Tuning a nanobody against a DUF3885 domain-containing protein

The surface this nanobody covers, on a DUF3885 domain-containing protein from Bacillaceae, is a helical face of methionine, isoleucine and aromatic side chains, bordered by positive charges and a neighbouring loop. All structures and outcomes here are computed, with no measured affinities behind them.

Target sequence: MSEKTVNHKPRPLMSVSPRLYRYITEELENQYRIHSYDLQLHAIQQEDGIQVLLLFGDNFDHQKKQYFSQEELEDNQALSTFIEEVGEECKKVMIDDYFNRMAP

Starting nanobody: QVQLQESGGGLVQPGGSLRLSCAASGDTDSIFAMGWYRQSPGKQRELVATIFFFGNTYHVYSVKGRFTISRENAKNAWYLQMNSLKPEDTGVYYCHATFTDDSHSWGQGTQVTVSS

In silico complex, binder last:
């Protein structure tokens, strides 16, 4: 119902929702072997859900973001889709970064 | 911390096949990418193929369709299957590990000679 405001400041996801933080990081590690130290996760709390911001890449200069309603958080389907999208993009970025470090 | 040992090199006729193996000892869970490189006499060492820890592979154009990099997850072993070998594939082949902390390890190399 309420509109977003420009005053929403991202906070560490661990501080906002430790359960969601562990779920995302454990699934990325289990399915993609992407370790939590390769990621930074932030959240913006909103009225009817949470916007998750996930940073990755050598300088954490790549971002995926997804809004989850409270119902979506309870169902896990949207979370599973997000995790798959992040995992595939993270693999692509990590490969690109690897070859960029090796370029002349 | 990780020690790499290549094997499987040898002398083979053009059109033949060889399978190189790279055995790793130590903490292989920190390996980000395993690669095969080769060095021909008088040339610089060049990349041949790479396999990343999540399974994706890359092969340079000159070996696509002929060489296949792979990993046997249960054995801490990586392979380079080399088919349809040509004289220009002759060289010393090295396995090379890149780790998540950006450190590197090289094997000592195995000689591959393709000659009639």
């Amino acid at each position: 119902m309420s509109e977003k405001t420009v005053n929403h400041k991202p906070r560490p996801l661990m501080s906002v929702s430790p359960r969601l933080y562990r779920y995302i990081t454990e699934e990325l590690e289990n399915q993609y072997r992407i370790h939590s130290y390769d990621l930074q996760l932030h959240a913006i709390q909103q009225e009817d859900g949470i916007q998750v911001l996930l940073l990755f890449g050598d300088n954490f200069d790549h971002q995926k973001k997804q809004y989850f309603s409270q119902e979506e958080l309870e169902d896990n389907q949207a979370l599973s889709t997000f995790i798959e999208e992040v995992g595939e993009e993270c693999k692509k970025v990590m490969i690109d970064d690897y070859f960029n470090r090796m370029a002349p | 911390q990780v020690q790499l040992q290549e094997s499987g090199g040898g002398l083979v006729q053009p059109g033949g096949s060889l399978r190189l193996s790279c055995a790793a000892s130590g903490d292989t869970d920190s390996i980000f990418a395993m690669g095969w490189y080769r060095q021909s006499p008088g040339k610089q060492r060049e990349l041949v193929a790479t396999i990343f820890f999540f399974g994706n592979t890359y092969h340079v154009y000159s070996v696509k369709g002929r060489f296949t990099i792979s990993r046997e997850n249960a054995k801490n072993a990586w392979y380079l299957q080399m088919n349809s070998l040509k004289p220009e594939d002759t060289g010393v082949y090295y396995c090379h590990a890149t780790f998540t902390d950006d450190s590197h390890s090289w094997g000592q190399g195995t000689q591959v000679t393709v000659s009639s």

Numbering is sequential along each chain, not an antibody scheme. Initially, binder F32 and A33 in CDR1, F52, F53, F54, N56 and Y58 in CDR2, and T98 in CDR3 cover target K91, M94, I95, Y98 and F99. Binder F53 also reaches the target loop at R33, and binder D102 pairs with target R101. Each trial modifies the current lead, the best design so far, beginning with this one.

Trial 1 changes F to D at position 32, where the ring rests against target M94 and Y98. Relative to the current lead, this makes the predicted interaction much weaker. No reliable pose emerges, probably because a charge that prefers water cannot replace a ring on these largely nonpolar neighbours. F32 stays.

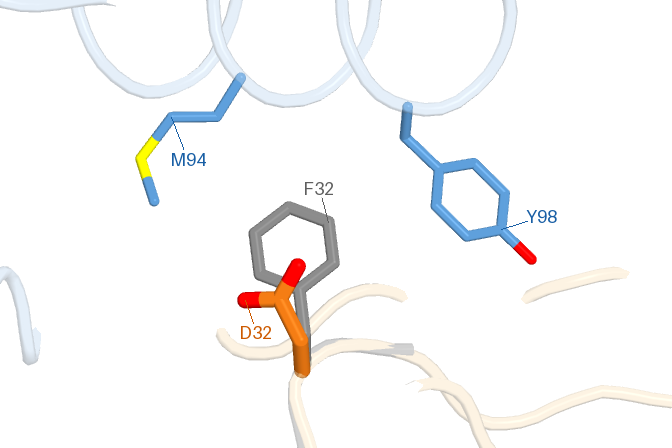
F to D at position 32, overlaid on the earlier pose by target M94 and Y98, with the old side chain gray, the new one orange and target residues blue. These views use one predicted model apiece and draw its polar contacts as dashes; the discussion ignores those that don't recur across predictions.

Trial 2 changes N to D at position 56, which touches target I95. Predicted affinity comes back about level. The aspartate keeps that contact and forms a salt bridge with target K91, while binder T98 gains a hydrogen bond to target Y98. The cost of pulling water off the charges may cancel the benefit. N56 is retained.

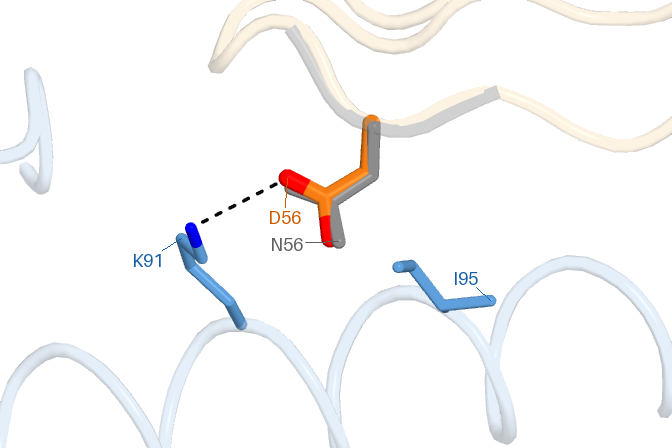
N to D at position 56, with target K91 and I95.

Trial 3 combines D to L at position 29 with T to S at position 50. The aspartate only grazes target R33, and the threonine grazes target Y98 and F99. The pair leaves the nanobody a weaker predicted binder and is dropped. Its placement is uncertain, and such marginal contacts do not explain the loss or single out either change.

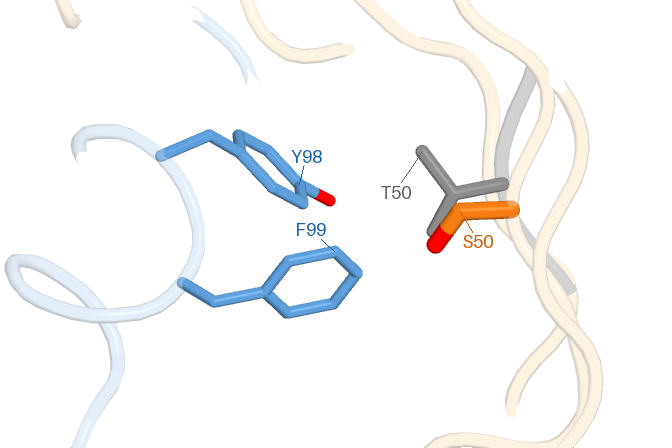
T to S at position 50, with target Y98 and F99.

Trial 4 takes up F to D at position 54, whose ring lies against target K91, M94 and I95. It badly hurts predicted binding, so F54 stays. There is no dependable pose to inspect, but any attraction to the lysine presumably falls short of replacing the hydrophobic cover on M94 and I95.

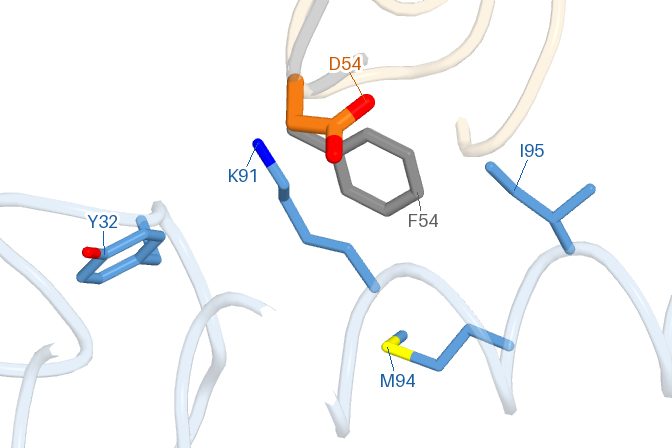
F to D at position 54, overlaid on the earlier pose by target K91, M94 and I95.

Trial 5 changes N to L at position 56, next to target I95. This is a loss for predicted binding and is discarded. Leucine beside isoleucine sounds compatible, yet the complex cannot be modelled with confidence. Since aspartate is tolerated, this spot near target K91 may prefer a polar group.

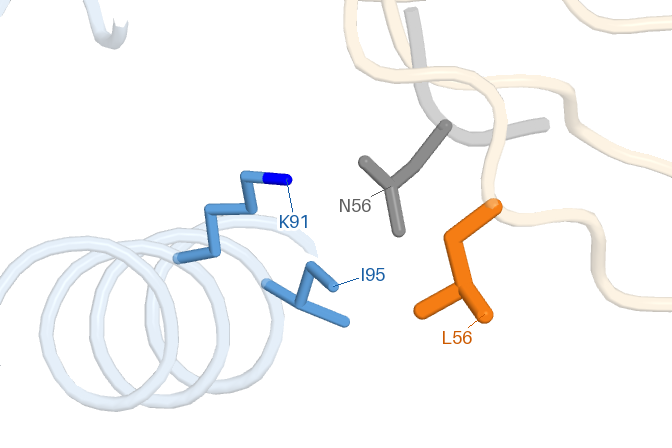
N to L at position 56, with target K91 and I95.

Trial 6 pairs F to L at position 52 with F to Y at position 53. Binder F52 contacts target I95, Y98 and F99, while F53 contacts target R33 and M94. The prediction is severely impaired binding, and neither change is kept. With no trustworthy pose, one guess is that leucine underfills the space at 52, but this trial cannot separate the two changes.

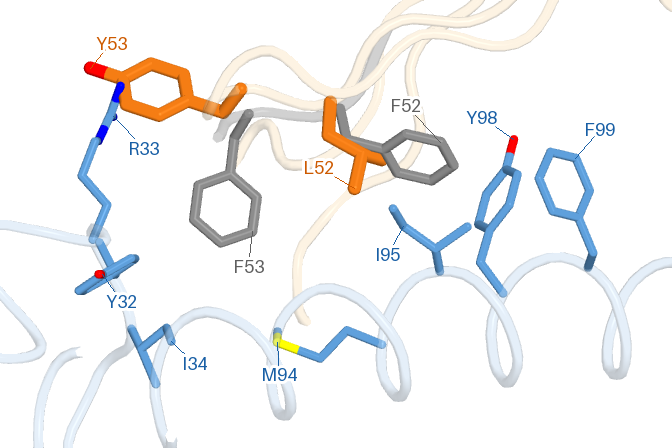
F to L at position 52 and F to Y at position 53, overlaid on the earlier pose by target R33, M94, I95, Y98 and F99.

Trial 7 changes F to Y at position 52, adding a hydroxyl to the ring among target I95, Y98 and F99. Against the current lead, the modelled interaction is far weaker, so F52 stays. No convincing pose is found. The site may lack either room or a hydrogen-bonding partner for the hydroxyl.

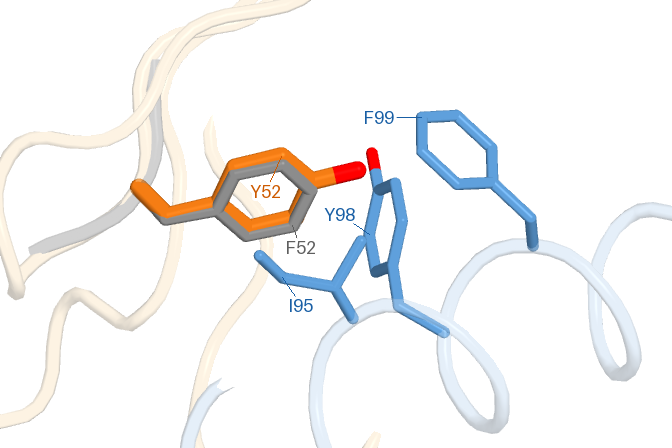
F to Y at position 52, overlaid on the earlier pose by target I95, Y98 and F99.

Trial 8 changes N to E at position 56, beside target I95. Computed affinity is essentially flat, and the current lead stands. Glutamate keeps the I95 contact and forms a salt bridge with target K91, and binder T98 again hydrogen-bonds to target Y98. Nearby target E88 may repel it, though the similar aspartate result suggests the salt bridge is simply worth little.

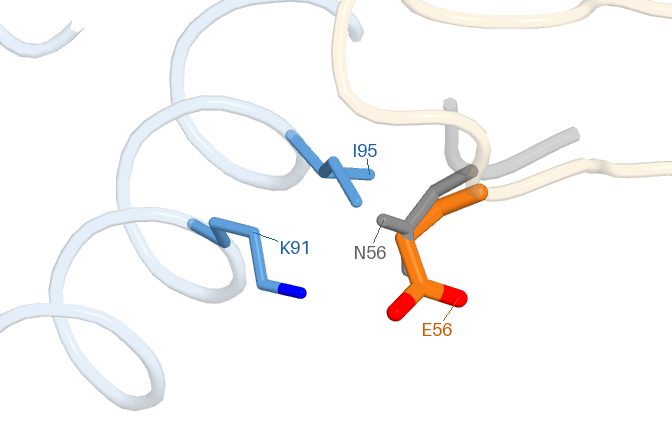
N to E at position 56, with target K91 and I95.

Trial 9 changes Y to Q at position 58, where the ring leans on target F99. This leaves a binder expected to be weaker, and it is set aside. The pose is unresolved, but a flexible polar amide is plausibly a poor partner for a phenyl ring.

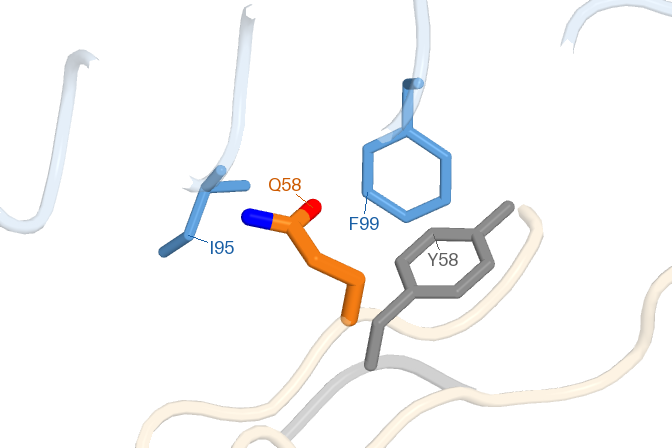
Y to Q at position 58, with target I95 and F99.

Trial 10 looks at F to G at position 52, removing the side chain that meets target I95, Y98 and F99. It hurts modelled binding greatly and is rejected. The nanobody has no clear placement, and glycine likely leaves a cavity and loosens CDR2.

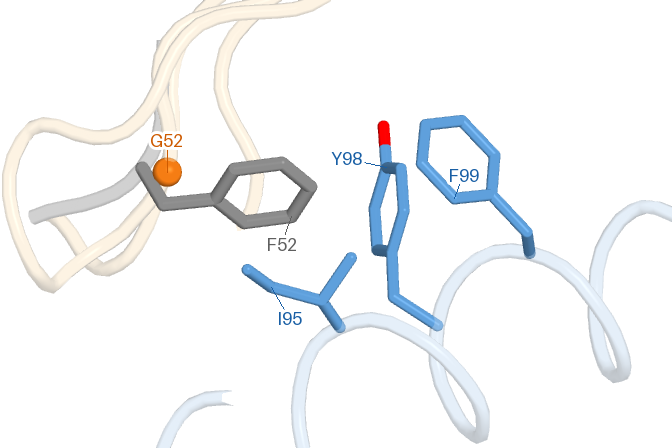
F to G at position 52, overlaid on the earlier pose by target I95, Y98 and F99.

Trial 11 changes F to S at position 53, where the ring sits against target R33 and M94. This is a gain for predicted binding and becomes the current lead. Serine only brushes R33, so the contacts do not explain the gain. Perhaps a purely nonpolar ring is an awkward match for this partly polar edge.

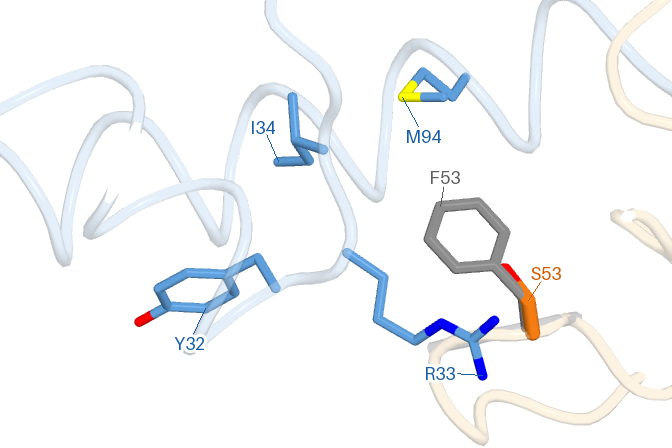
F to S at position 53, with target Y32, R33, I34 and M94.

Trial 12 combines Y to V at position 58 with D to Q at position 102. The tyrosine contacts target F99, and the aspartate, in CDR3, makes a salt bridge with target R101. Modelling returns improved binding, and both changes join S53 in the current lead. Valine still touches F99, and glutamine lies against R101 without the salt bridge. Valine may preserve a nonpolar contact that glutamine at 58 could not, but neither change can be credited alone.

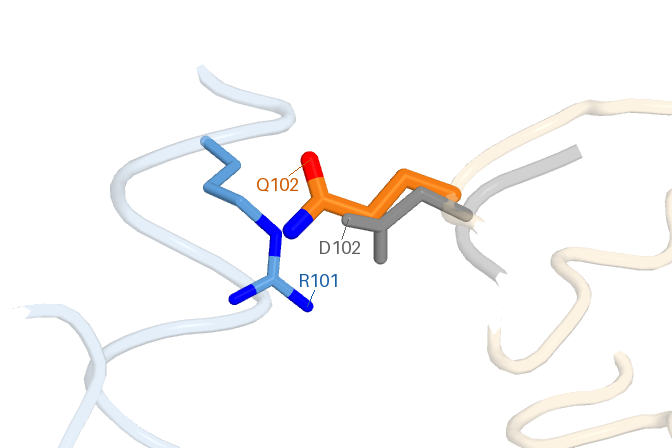
D to Q at position 102, with target R101.

Trial 13 changes S to Y at position 53, where serine has only a glancing contact with target R33. Relative to the current lead, the predicted interaction becomes much stronger, and Y53 is carried forward. Its backbone hydrogen-bonds to R33, it makes a hydrogen bond to the R33 backbone, and it nestles against target R33, H35 and M94. Binder Q102 meanwhile loses contact with target R101.

Tyrosine probably suits this junction of loop and helix by offering both a broad ring and a polar tip. The result also points toward leucine at 52 as the trouble in trial 6, although the backgrounds differ.

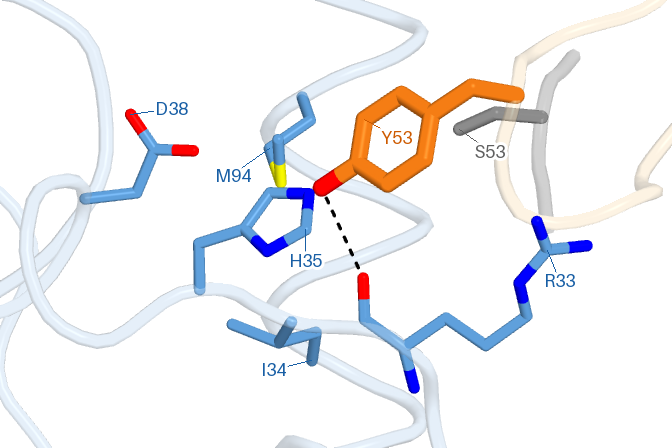
S to Y at position 53, with target R33, I34, H35, D38 and M94.

Trial 14 changes Y to G at position 53, removing the ring that contacts target R33, H35 and M94. Predicted affinity drops sharply, so Y53 stays. Glycine retains only its backbone hydrogen bond to R33, and binder N56 gains a hydrogen bond to target K91. These apparently cannot make up for the missing side chain, and extra loop flexibility may add to the cost.

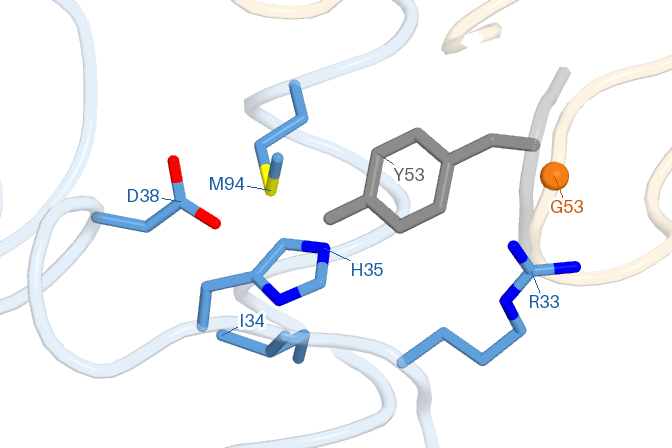
Y to G at position 53, with target R33, H35 and M94.

Trial 15 repeats F to D at position 54 on the current lead, where the ring still covers target K91, M94 and I95. It leaves a far weaker predicted binder and is dropped. Again no credible pose appears, suggesting that the added loop contacts next door cannot substitute for this hydrophobic anchor.

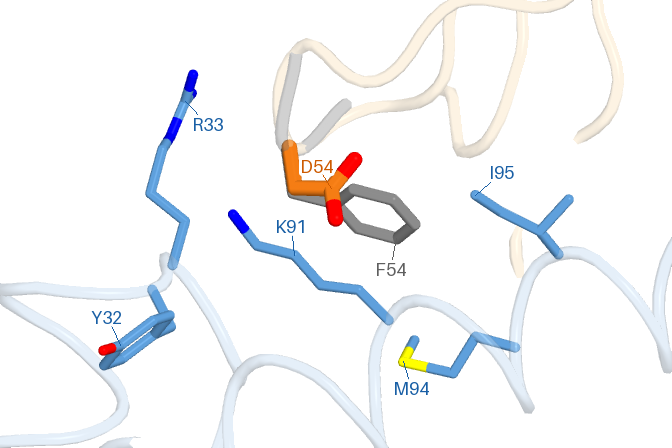
F to D at position 54, overlaid on the earlier pose by target R33, K91, M94 and I95.

Trial 16 turns to Y to H at position 53, where tyrosine hydrogen-bonds with target R33 and also touches H35 and M94. It hurts predicted binding, and Y53 is retained. Histidine preserves the hydrogen bonding and packing with R33 but loses H35 and M94, which suggests that the reach of the larger side chain matters too.

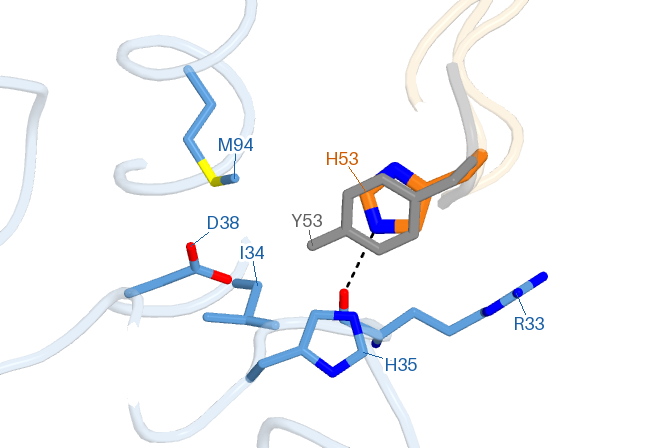
Y to H at position 53, with target R33, H35 and M94.

The best design overall comes from trial 13 and carries F to Y at position 53, Y to V at position 58 and D to Q at position 102. It is predicted to bind far better than the starting nanobody. Its confidently modelled interface also has framework L47 against target F99 and a hydrogen bond from binder T98 to target Y98.

Final nanobody: QVQLQESGGGLVQPGGSLRLSCAASGDTDSIFAMGWYRQSPGKQRELVATIFYFGNTVHVYSVKGRFTISRENAKNAWYLQMNSLKPEDTGVYYCHATFTDQSHSWGQGTQVTVSS

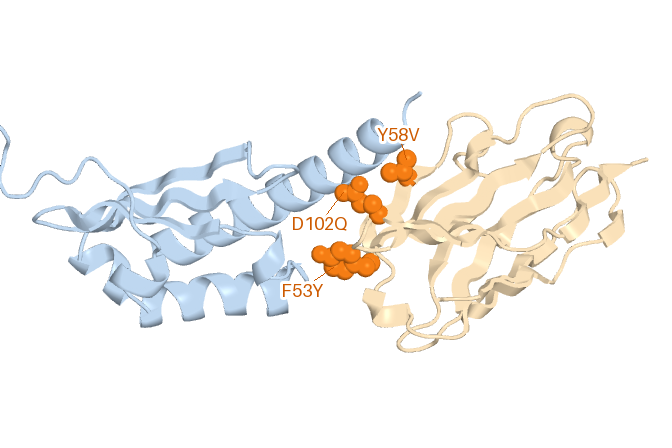
The final complex, with the target pale blue, the binder pale orange and side chains that differ from the start as orange spheres.

For this target, the predictions favor hydrophobic cover on the helical face, supplied by phenylalanines at binder positions 32, 52 and 54 over target M94, I95, Y98 and F99. At binder position 53 they favor tyrosine, which hydrogen-bonds with the target loop while still reaching the helix. Position 58 appears to want a nonpolar surface against target F99, with valine favored in combination with glutamine at 102. Position 56 accepts the polar side chains tried, and salt bridges to the target's bordering positive charges seem optional. The predictions argue against aspartate at 32 or 54, leucine at 56, glutamine at 58, and either removing or hydroxylating the ring at 52.